# Reading an antibody interface on a halobacterial output domain

Let us begin with a glutamine. It sat on a helix of our target, a halobacterial output domain-containing protein from Halobacteria, where neighboring residues of an antibody's light chain converged on it. Every structure and outcome here was predicted by a model, so each is plausible but none was measured.

The target: MVEDRITDGKRIGQLFASELTGLERGPLGAVSVDDAEPDVEPTAEGAYAFRVAADDEVVGTVSVTERTAQLALEAPTSFESEREDVTVEESGRVVVAHSGAAVKTLVDVVAATVD

The starting antibody Fv: VH: EVQLVESGGGLVQPGGSLRLSCAASGFTFSDFIMNWVRQAPGKGLEWVGEIDSKSNEYTTHYAESVKGRFTISRDDSKNSLYLQMNSLKTEDTAVYYCARILLYDRDTEDPADKEDPWGQGTTVTVSS VL: DIVMTQTPLSLSVTPGQPASISCKSSQSVVGNFGIEFFNWVLQKPGQSPQRLIYEASIRDSGVPDRFSGSGSGTDFTLKISRVEAEDVGVYYCMQLFGGRTFGQGTKLEIK

The two are predicted to dock like this:
Amino acid sequence: MVEDRITDGKRIGQLFASELTGLERGPLGAVSVDDAEPDVEPTAEGAYAFRVAADDEVVGTVSVTERTAQLALEAPTSFESEREDVTVEESGRVVVAHSGAAVKTLVDVVAATVD
Amino acid sequence: EVQLVESGGGLVQPGGSLRLSCAASGFTFSDFIMNWVRQAPGKGLEWVGEIDSKSNEYTTHYAESVKGRFTISRDDSKNSLYLQMNSLKTEDTAVYYCARILLYDRDTEDPADKEDPWGQGTTVTVSS
Amino acid sequence: DIVMTQTPLSLSVTPGQPASISCKSSQSVVGNFGIEFFNWVLQKPGQSPQRLIYEASIRDSGVPDRFSGSGSGTDFTLKISRVEAEDVGVYYCMQLFGGRTFGQGTKLEIK
């Protein structure tokens, strides 16, 4: 059970970056991962990992803690999640993934922003 | 319980056409990139191409050796992957595998979504 | 196209002895945030291929711990610490960074 969930924050960030830039690029074709710090060491408050941009406009910034990846958005999202591994903070400006299973939710948030 | 089952192989003359099918079960087919890989007799594995999910607009990519002659398509309502092969050459003789090949580890509650299943293969022989 | 070059192409090993297979890619297969788009695949005699190691170093479920993958960027190694009879087959490296490309394969036999 525990081994089936990825809760390492840097790993969650890696999965998120891969989803944004991999071969699965349909509506996200304008999205890029910029200024990545692959050697980041997580901190309790969140260490900078990479930037998300669309058509060269910043969509948000991703930071990692030991156990989470956090997407800080330039524009608040109205997104609501019933998932236990997703937290929305700061009136929709921060979306926190607590496991790798939450990565698709972060991708959906980015996709909604670009549309 | 994840299964991929290829069909449609057979004997065809050079210049001919053939359509392969792959039936998928045991996973949410529409979520995944699907691949065709082939293996000529006594040779190694050669990737043929891929087709992405609907969310990535079914984008296809092909190995250079088959570009312009082969077309990959899918029907998510039938959990089916297809390979249309035209202008076949003797060097296209191979066992053709349908495969799901994940780019990275997926963190999901369904263990079936973490597998890289391959079918048993279907044999295409291109010969006069 | 990214070319994957395996060495050796054939390997004959006494049971219980180690084996090592090298794979070199023509360009880096590391993604933006450090994921290695690189797998090891095993095809046992008469069987379909099966994934053995993904992301260069992570063993697939059910793969014995005598298998280990290492390397980064362009240079990758698969090691088997103690070869057993069930390990016979052809080992392929594969990149997933741009399209998919397999190495030529390394045939492992018991001596």
């Amino acid at each position: 059970m525990v081994e089936d969930r990825i809760t390492d924050g840097k790993r969650i960030g890696q999965l998120f970056a891969s989803e944004l830039t991999g071969l699965e690029r349909g509506p996200l074709g304008a999205v890029s991962v910029d200024d990545a710090e692959p050697d980041v060491e997580p901190t309790a408050e969140g260490a900078y990992a990479f930037r998300v941009a669309a058509d060269d406009e910043v969509v948000g910034t991703v930071s990692v803690t030991e156990r989470t990846a956090q997407l800080a958005l330039e524009a608040p999202t109205s997104f609501e999640s019933e998932r236990e591994d997703v937290t929305v903070e700061e009136s929709g400006r921060v979306v926190v993934a607590h496991s790798g299973a939450a990565v698709k939710t972060l991708v959906d948030v980015v996709a909604a922003t670009v549309d | 319980e994840v299964q991929l089952v290829e069909s449609g192989g057979g004997l065809v003359q050079p210049g001919g056409s053939l359509r392969l099918s792959c039936a998928a079960s045991g996973f949410t087919f529409s979520d995944f990139i699907m691949n065709w890989v082939r293996q000529a007799p006594g040779k190694g594995l050669e990737w043929v191409g891929e087709i992405d999910s609907k969310s990535n607009e079914y984008t296809t990519h092909y190995a250079e050796s088959v570009k312009g002659r082969f077309t990959i398509s899918r029907d998510d309502s039938k959990n089916s992957l297809y390979l249309q092969m035209n202008s076949l050459k003797t060097e296209d003789t191979a066992v053709y595998y349908c495969a799901r090949i994940l780019l990275y580890d997926r963190d999901t509650e369904d263990p079936a979504d973490k597998e890289d299943p391959w079918g048993q293969g279907t044999t295409v022989t291109v010969s006069s | 196209d990214i070319v994957m070059t395996q060495t050796p192409l054939s390997l004959s090993v006494t049971p219980g002895q180690p084996a090592s297979i090298s794979c070199k890619s023509s360009q880096s297969v590391v993604g933006n945030f450090g994921i290695e788009f690189f797998n090891w695949v095993l095809q046992k005699p008469g069987q379909s291929p099966q994934r053995l190691i993904y992301e260069a170093s992570i063993r697939d479920s059910g793969v014995p711990d005598r298998f280990s993958g290492s390397g980064s960027g362009t240079d990758f190694t698969l090691k088997i610490s103690r070869v057993e009879a069930e390990d016979v087959g052809v080992y392929y490296c594969m990149q997933l960074f741009g399209g998919r490309t397999f190495g030529q394969g390394t045939k492992l036999e018991i001596k």

Numbering is sequential along each chain. Antibody residues are labeled heavy or light, and unlabeled residues belong to the target.

Our glutamine was Gln14, and light Phe33 and light Ile35 both leaned against it. The heavy chain's CDR-H3 loop stretched from Arg5 to Leu23, while CDR-H1 and CDR-H2 met the target loop around Glu24 and Gly26.

## Heavy I33A + light I35K

The first mutant changed two isoleucines: heavy Ile33, which lay against Leu23 and Glu24, and light Ile35, beside Gln14. It underperformed the start in silico and was dropped. The antibody could not be placed reliably on the target, so we had no new contacts to interpret, and neither mutation could be blamed alone.

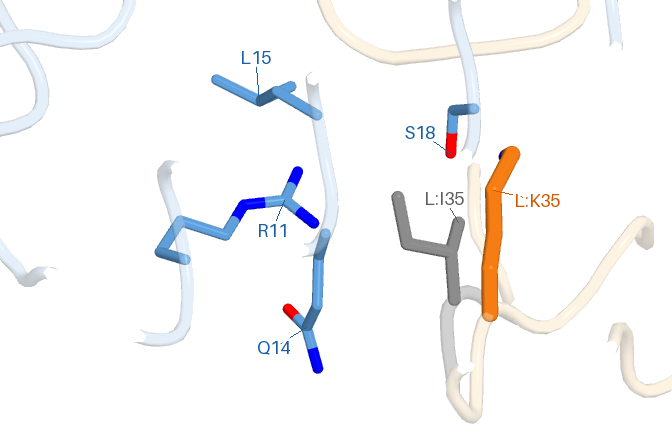
Light I35K is shown with the old side chain in gray, the new one in orange, and target Arg11, Gln14, Leu15 and Ser18 in blue. Only one of the repeated predictions is pictured each time, with dashes for its possible hydrogen bonds; only those that persist from model to model count as bonds in the text.

## Heavy L103I

In CDR-H3, heavy Leu103 rested against Leu23. With isoleucine there, predicted binding was essentially unchanged, and the start remained the best design so far. The new side chain made no consistent contact, suggesting that the original one contributed little.

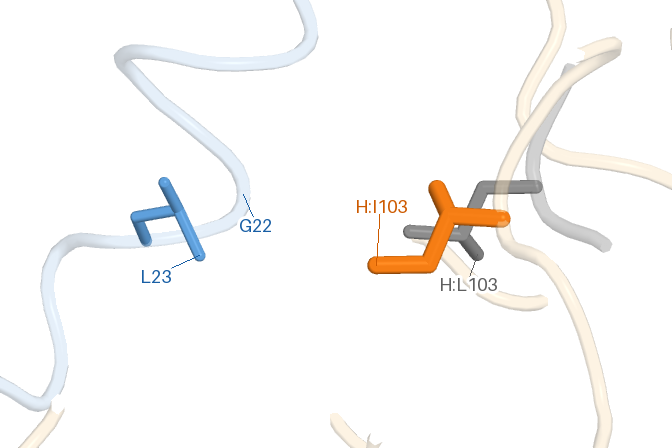
Heavy L103I appears beside target Gly22 and Leu23.

## Heavy E109Y + light G34L

Heavy Glu109 formed a salt bridge with Arg5, while light Gly34 only grazed Gln14 and Pro38. Replacing both was computed to be unfavorable, and neither mutation was kept. No dependable arrangement of the complex emerged. Losing a charge pair or crowding CDR-L1 might have been responsible, but this mutant could not separate the two.

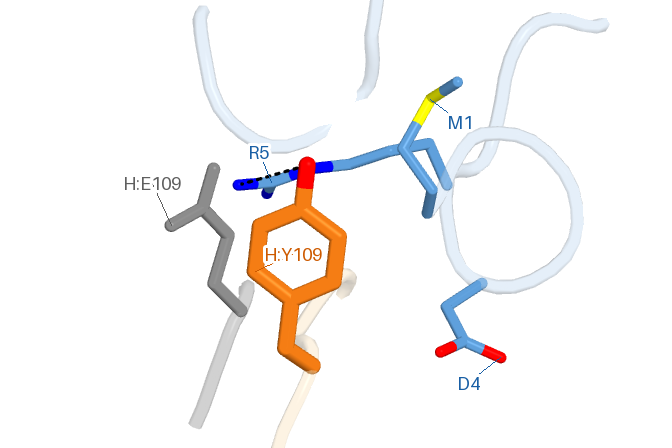
Heavy E109Y is drawn with target Met1, Asp4 and Arg5.

## Heavy Y104F

Now consider a single hydroxyl. Heavy Tyr104 lay across Leu15, Ser18 and Glu19, hydrogen bonding to the last. Removing its hydroxyl brought a predicted gain, and this mutant became the best design so far.

Phenylalanine kept the same neighbors, and elsewhere heavy Asp107 gained a salt bridge with Arg5. Perhaps the old hydrogen bond had not repaid the cost of taking a polar group out of water.

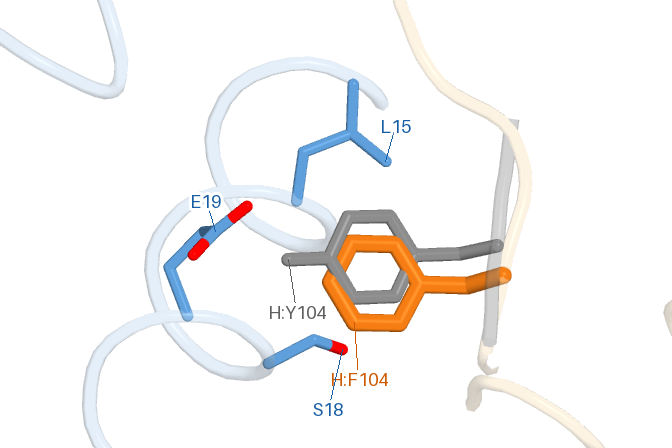
Heavy Y104F is seen with target Leu15, Ser18 and Glu19.

## Heavy N56Y + light G99L

Heavy Asn56, in CDR-H2, now touched Pro27, and light Gly99, in CDR-L3, scarcely reached Glu24. When both were enlarged, the modelled interface improved greatly, and the pair was carried forward.

Heavy Tyr56 settled against Arg25, Leu28 and Val107, and light Leu99 met Leu23. Nearby, heavy Asp52 gained a salt bridge with Arg25, heavy Glu57 contacted Gly26, and heavy Thr59 hydrogen bonded to that glycine's backbone. The larger side chains probably buried more nonpolar surface, although this comparison could only credit them jointly.

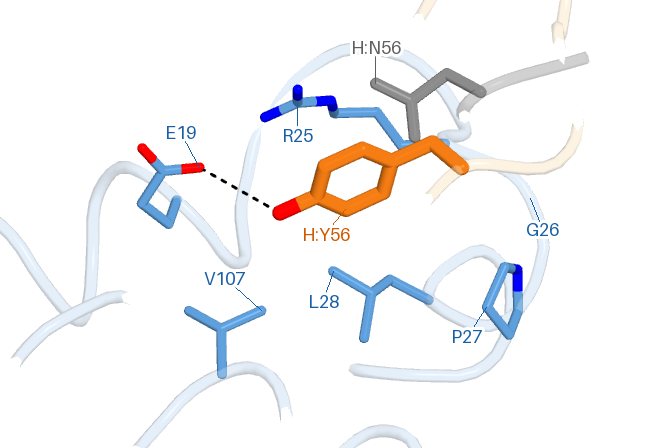
Heavy N56Y is shown among target Glu19, Arg25, Gly26, Pro27, Leu28 and Val107.

## Light I35E

Back in CDR-L1, light Ile35 still leaned on Gln14. Glutamate in its place produced a large predicted gain and joined the best design so far.

It lay along Ala17 and Ser18 and hydrogen bonded to the Ser18 backbone, which an isoleucine side chain cannot do. Light Gly34 also gained a backbone hydrogen bond to Gln14, and light Phe33 reached Ala36, though some contacts elsewhere were lost. A polar anchor may have seated the whole loop better against the helix.

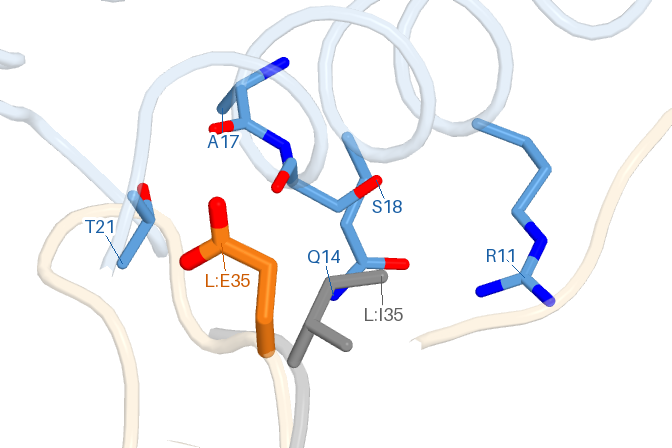
Light I35E appears with target Arg11, Gln14, Ala17, Ser18 and Thr21.

## Light E35M

What about methionine, flexible but uncharged, where light Glu35 met Ala17 and Ser18? Predicted binding was reduced, so glutamate stayed. Methionine touched Gln14 and Ser18 without the backbone hydrogen bond, a likely cause of the loss. Also gone were the links that the best design so far made from heavy Tyr56 to Glu19 and from heavy Asp105 to Arg11.

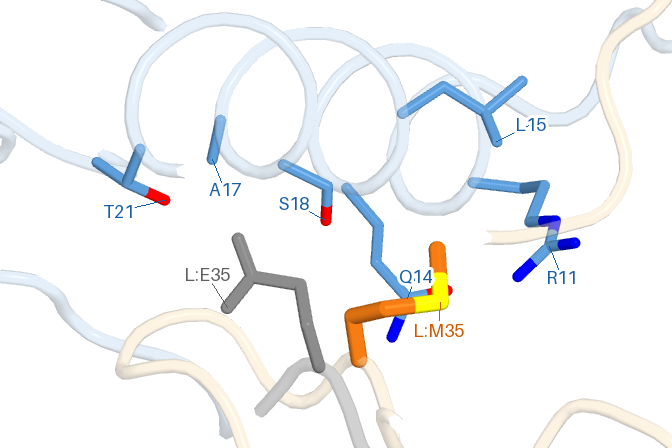
Light E35M is drawn near target Gln14, Ala17 and Ser18.

## Light F33Y + light F37I

Light Phe33 nestled between the Gln14 helix and a surface including Pro38, Val40, Ala49 and Phe50. Light Phe37 covered Ser18 and Thr21. The double mutant underperformed badly in silico and was set aside.

The tyrosine hydrogen bonded to the Ala49 backbone but lost Lys10, Gly13, Glu37 and Val40, while the isoleucine found no lasting partner. A poorer pocket fit, an uncovered stretch of helix, or both could have explained the result.

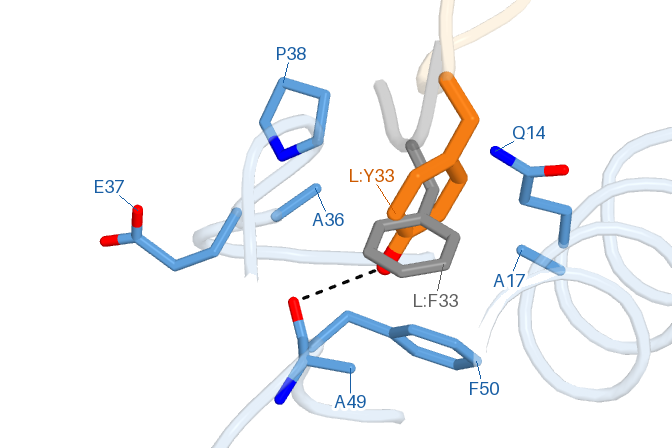
Light F33Y is shown amid target Gln14, Ala17, Pro38, Ala49 and Phe50.

## Heavy I33S + heavy S55D

These positions were at the fringe: heavy Ile33 by now just brushed Arg25, and heavy Ser55 skimmed Pro27 and Lys104. The pair was computed to be neutral and was not adopted. Heavy Ser33 had no stable contact, while heavy Asp55 formed a salt bridge with Lys104. Water competes for exposed charges, which may be why the bridge brought no evident benefit.

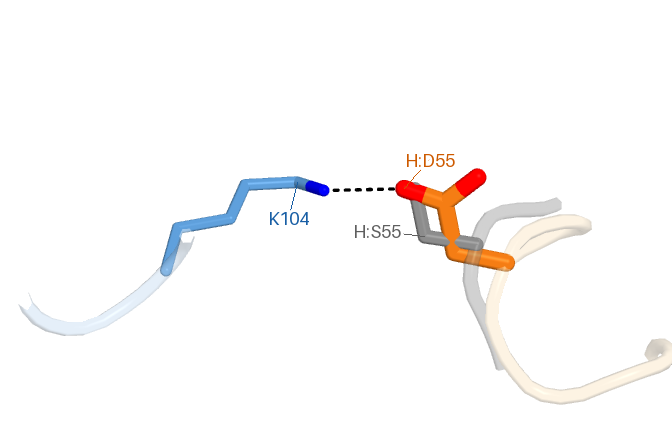
Heavy S55D appears beside target Lys104.

## Light E35L

Next, leucine replaced light Glu35, the neighbor of Ala17 and hydrogen-bond partner of Ser18. The modelled interface deteriorated sharply, and glutamate was retained. Leucine touched only Gln14, as isoleucine had. Every nonpolar residue tried here thus trailed glutamate, consistent with a preference for a side chain able to make that polar contact.

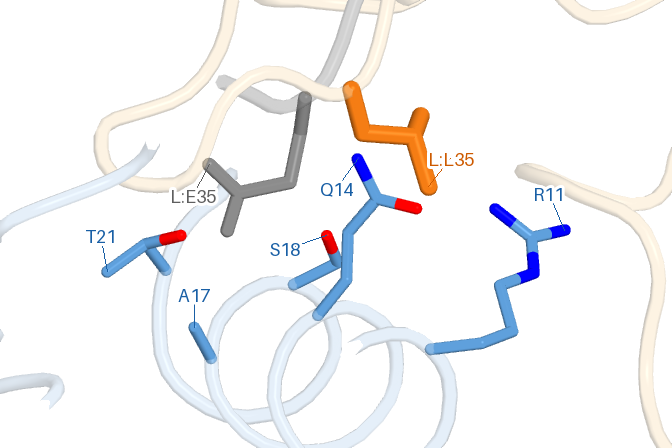
Light E35L is seen with target Arg11, Gln14, Ala17, Ser18 and Thr21.

## Light F33M + light L99G

This mutant altered light Phe33, in its pocket between Gln14 and Phe50, and light Leu99, against Leu23. The result was a predicted loss, leaving the best design so far in place. Methionine kept much of the pocket but missed Lys10, Gly13 and Val40, and glycine hardly reached Leu23. Both plausibly reduced the buried surface, in unknown proportions.

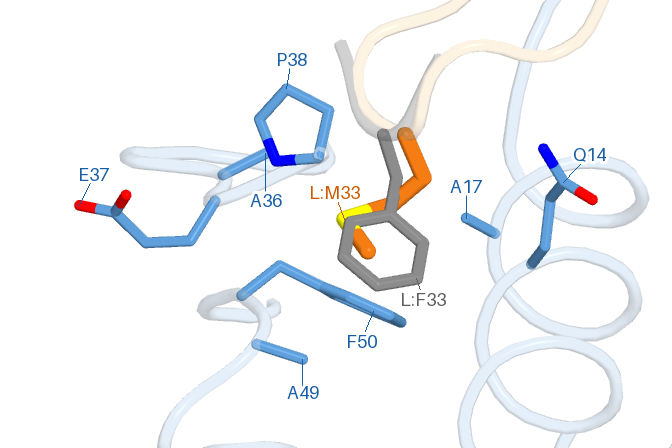
Light F33M is drawn among target Gln14, Ala17, Pro38, Ala49 and Phe50.

## Heavy D107I

Heavy Asp107 paired with Arg5 and hydrogen bonded to the backbones of Ile6, Gly100 and Ala101. Isoleucine was computed to be strongly unfavorable and was discarded. It still touched Arg5 and Ile6 but made none of those polar bonds. Backbone amides near the start of a helix often welcome a carboxylate, and that was probably what this spot required.

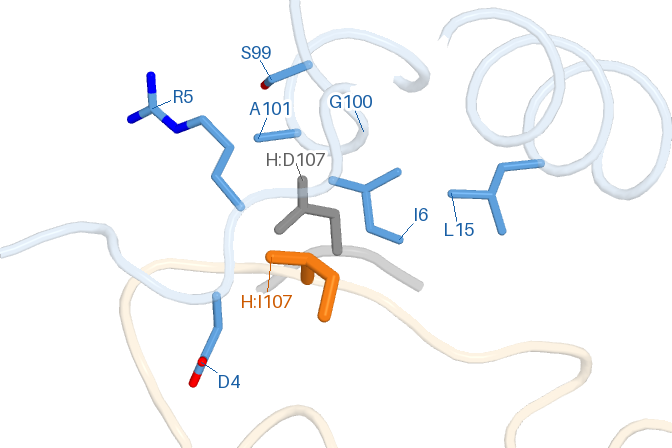
Heavy D107I is shown with target Arg5, Ile6, Gly100 and Ala101.

## Heavy Y56E

Heavy Tyr56 lay against Arg25, Leu28 and Val107 and hydrogen bonded to Glu19. With glutamate there, predicted binding was reduced, so tyrosine remained. The new residue made only glancing contact with Leu23 and Pro27, and its CDR-H2 neighbors lost their links to Arg25 and Gly26. This single mutation suggested that the ring helped position the surrounding loop.

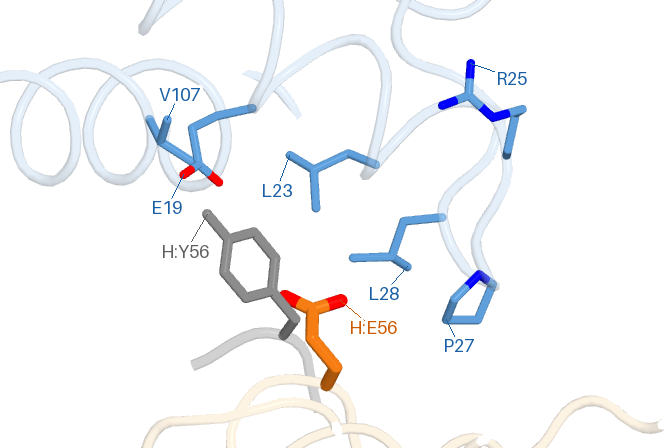
Heavy Y56E appears among target Glu19, Leu23, Arg25, Pro27, Leu28 and Val107.

## Heavy E109D

Here heavy Glu109, a salt-bridge partner of Arg5, was shortened by one carbon. The mutant performed about equally in silico and was not carried forward. Aspartate preserved the bridge while approaching the similarly charged Glu3. Keeping the charge seemed to matter more than exact length.

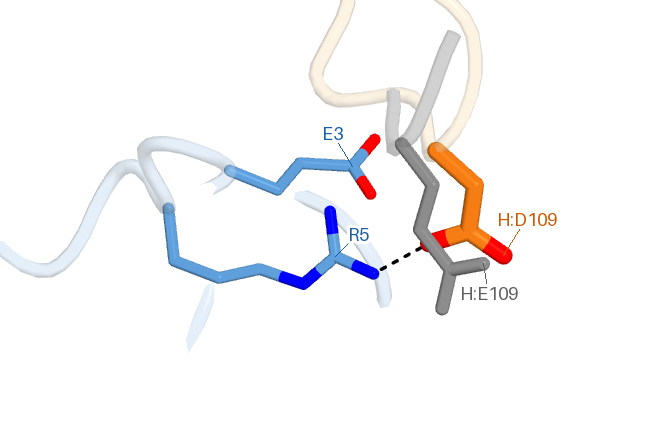
Heavy E109D is drawn beside target Glu3 and Arg5.

## Light F37L

Light Phe37 spanned Ser18 and Thr21. Exchanging it for leucine caused a large predicted loss, and phenylalanine stayed. Leucine retained only faint contact with Thr21, and the heavy chain's contacts around Arg25 rearranged. Being nonpolar was apparently insufficient without the ring's reach and flat face, a reading that also fitted the earlier isoleucine.

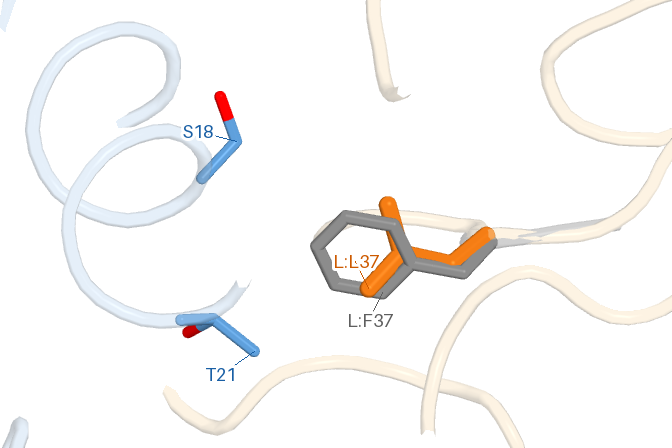
Light F37L is seen with target Ser18 and Thr21.

## Heavy N56Y + heavy Y104F + light I35E + light G99L

The best design overall carried these four mutations. It far outperformed the start in silico, and its interface was predicted with confidence.

Its sequence: VH: EVQLVESGGGLVQPGGSLRLSCAASGFTFSDFIMNWVRQAPGKGLEWVGEIDSKSYEYTTHYAESVKGRFTISRDDSKNSLYLQMNSLKTEDTAVYYCARILLFDRDTEDPADKEDPWGQGTTVTVSS VL: DIVMTQTPLSLSVTPGQPASISCKSSQSVVGNFGEEFFNWVLQKPGQSPQRLIYEASIRDSGVPDRFSGSGSGTDFTLKISRVEAEDVGVYYCMQLFGLRTFGQGTKLEIK

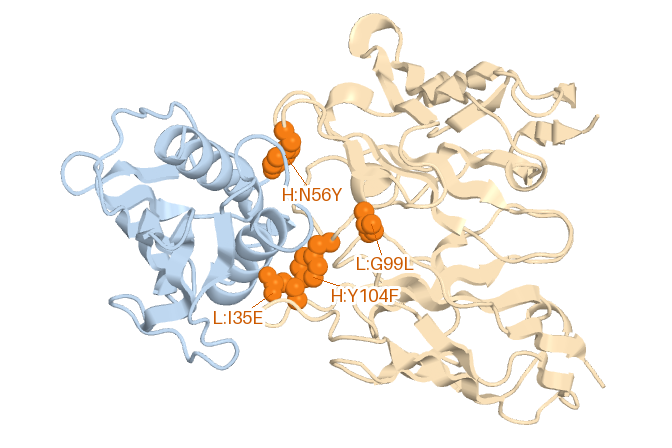
The whole final complex is shown with the target in pale blue, the antibody in pale orange, and side chains that differ from the start as orange spheres.

So what did this target want from a binder? Along the Gln14 helix, the predictions favored phenylalanines at light 33, light 37 and heavy 104, with glutamate at light 35 bonding to the Ser18 backbone. Around Leu23 and Arg25, they favored tyrosine at heavy 56 together with leucine at light 99, although the leucine was never tested alone. Near Arg5, they favored aspartate at heavy 107 and accepted either acid at heavy 109.

They argued against nonpolar replacements at light 35 or heavy 107, and against giving up the ring at light 37 or heavy 56. An extra salt bridge at the rim showed no clear value. The predictions favored aromatic rings fitted closely to the surface, supported by carboxylates that reached the target's backbone.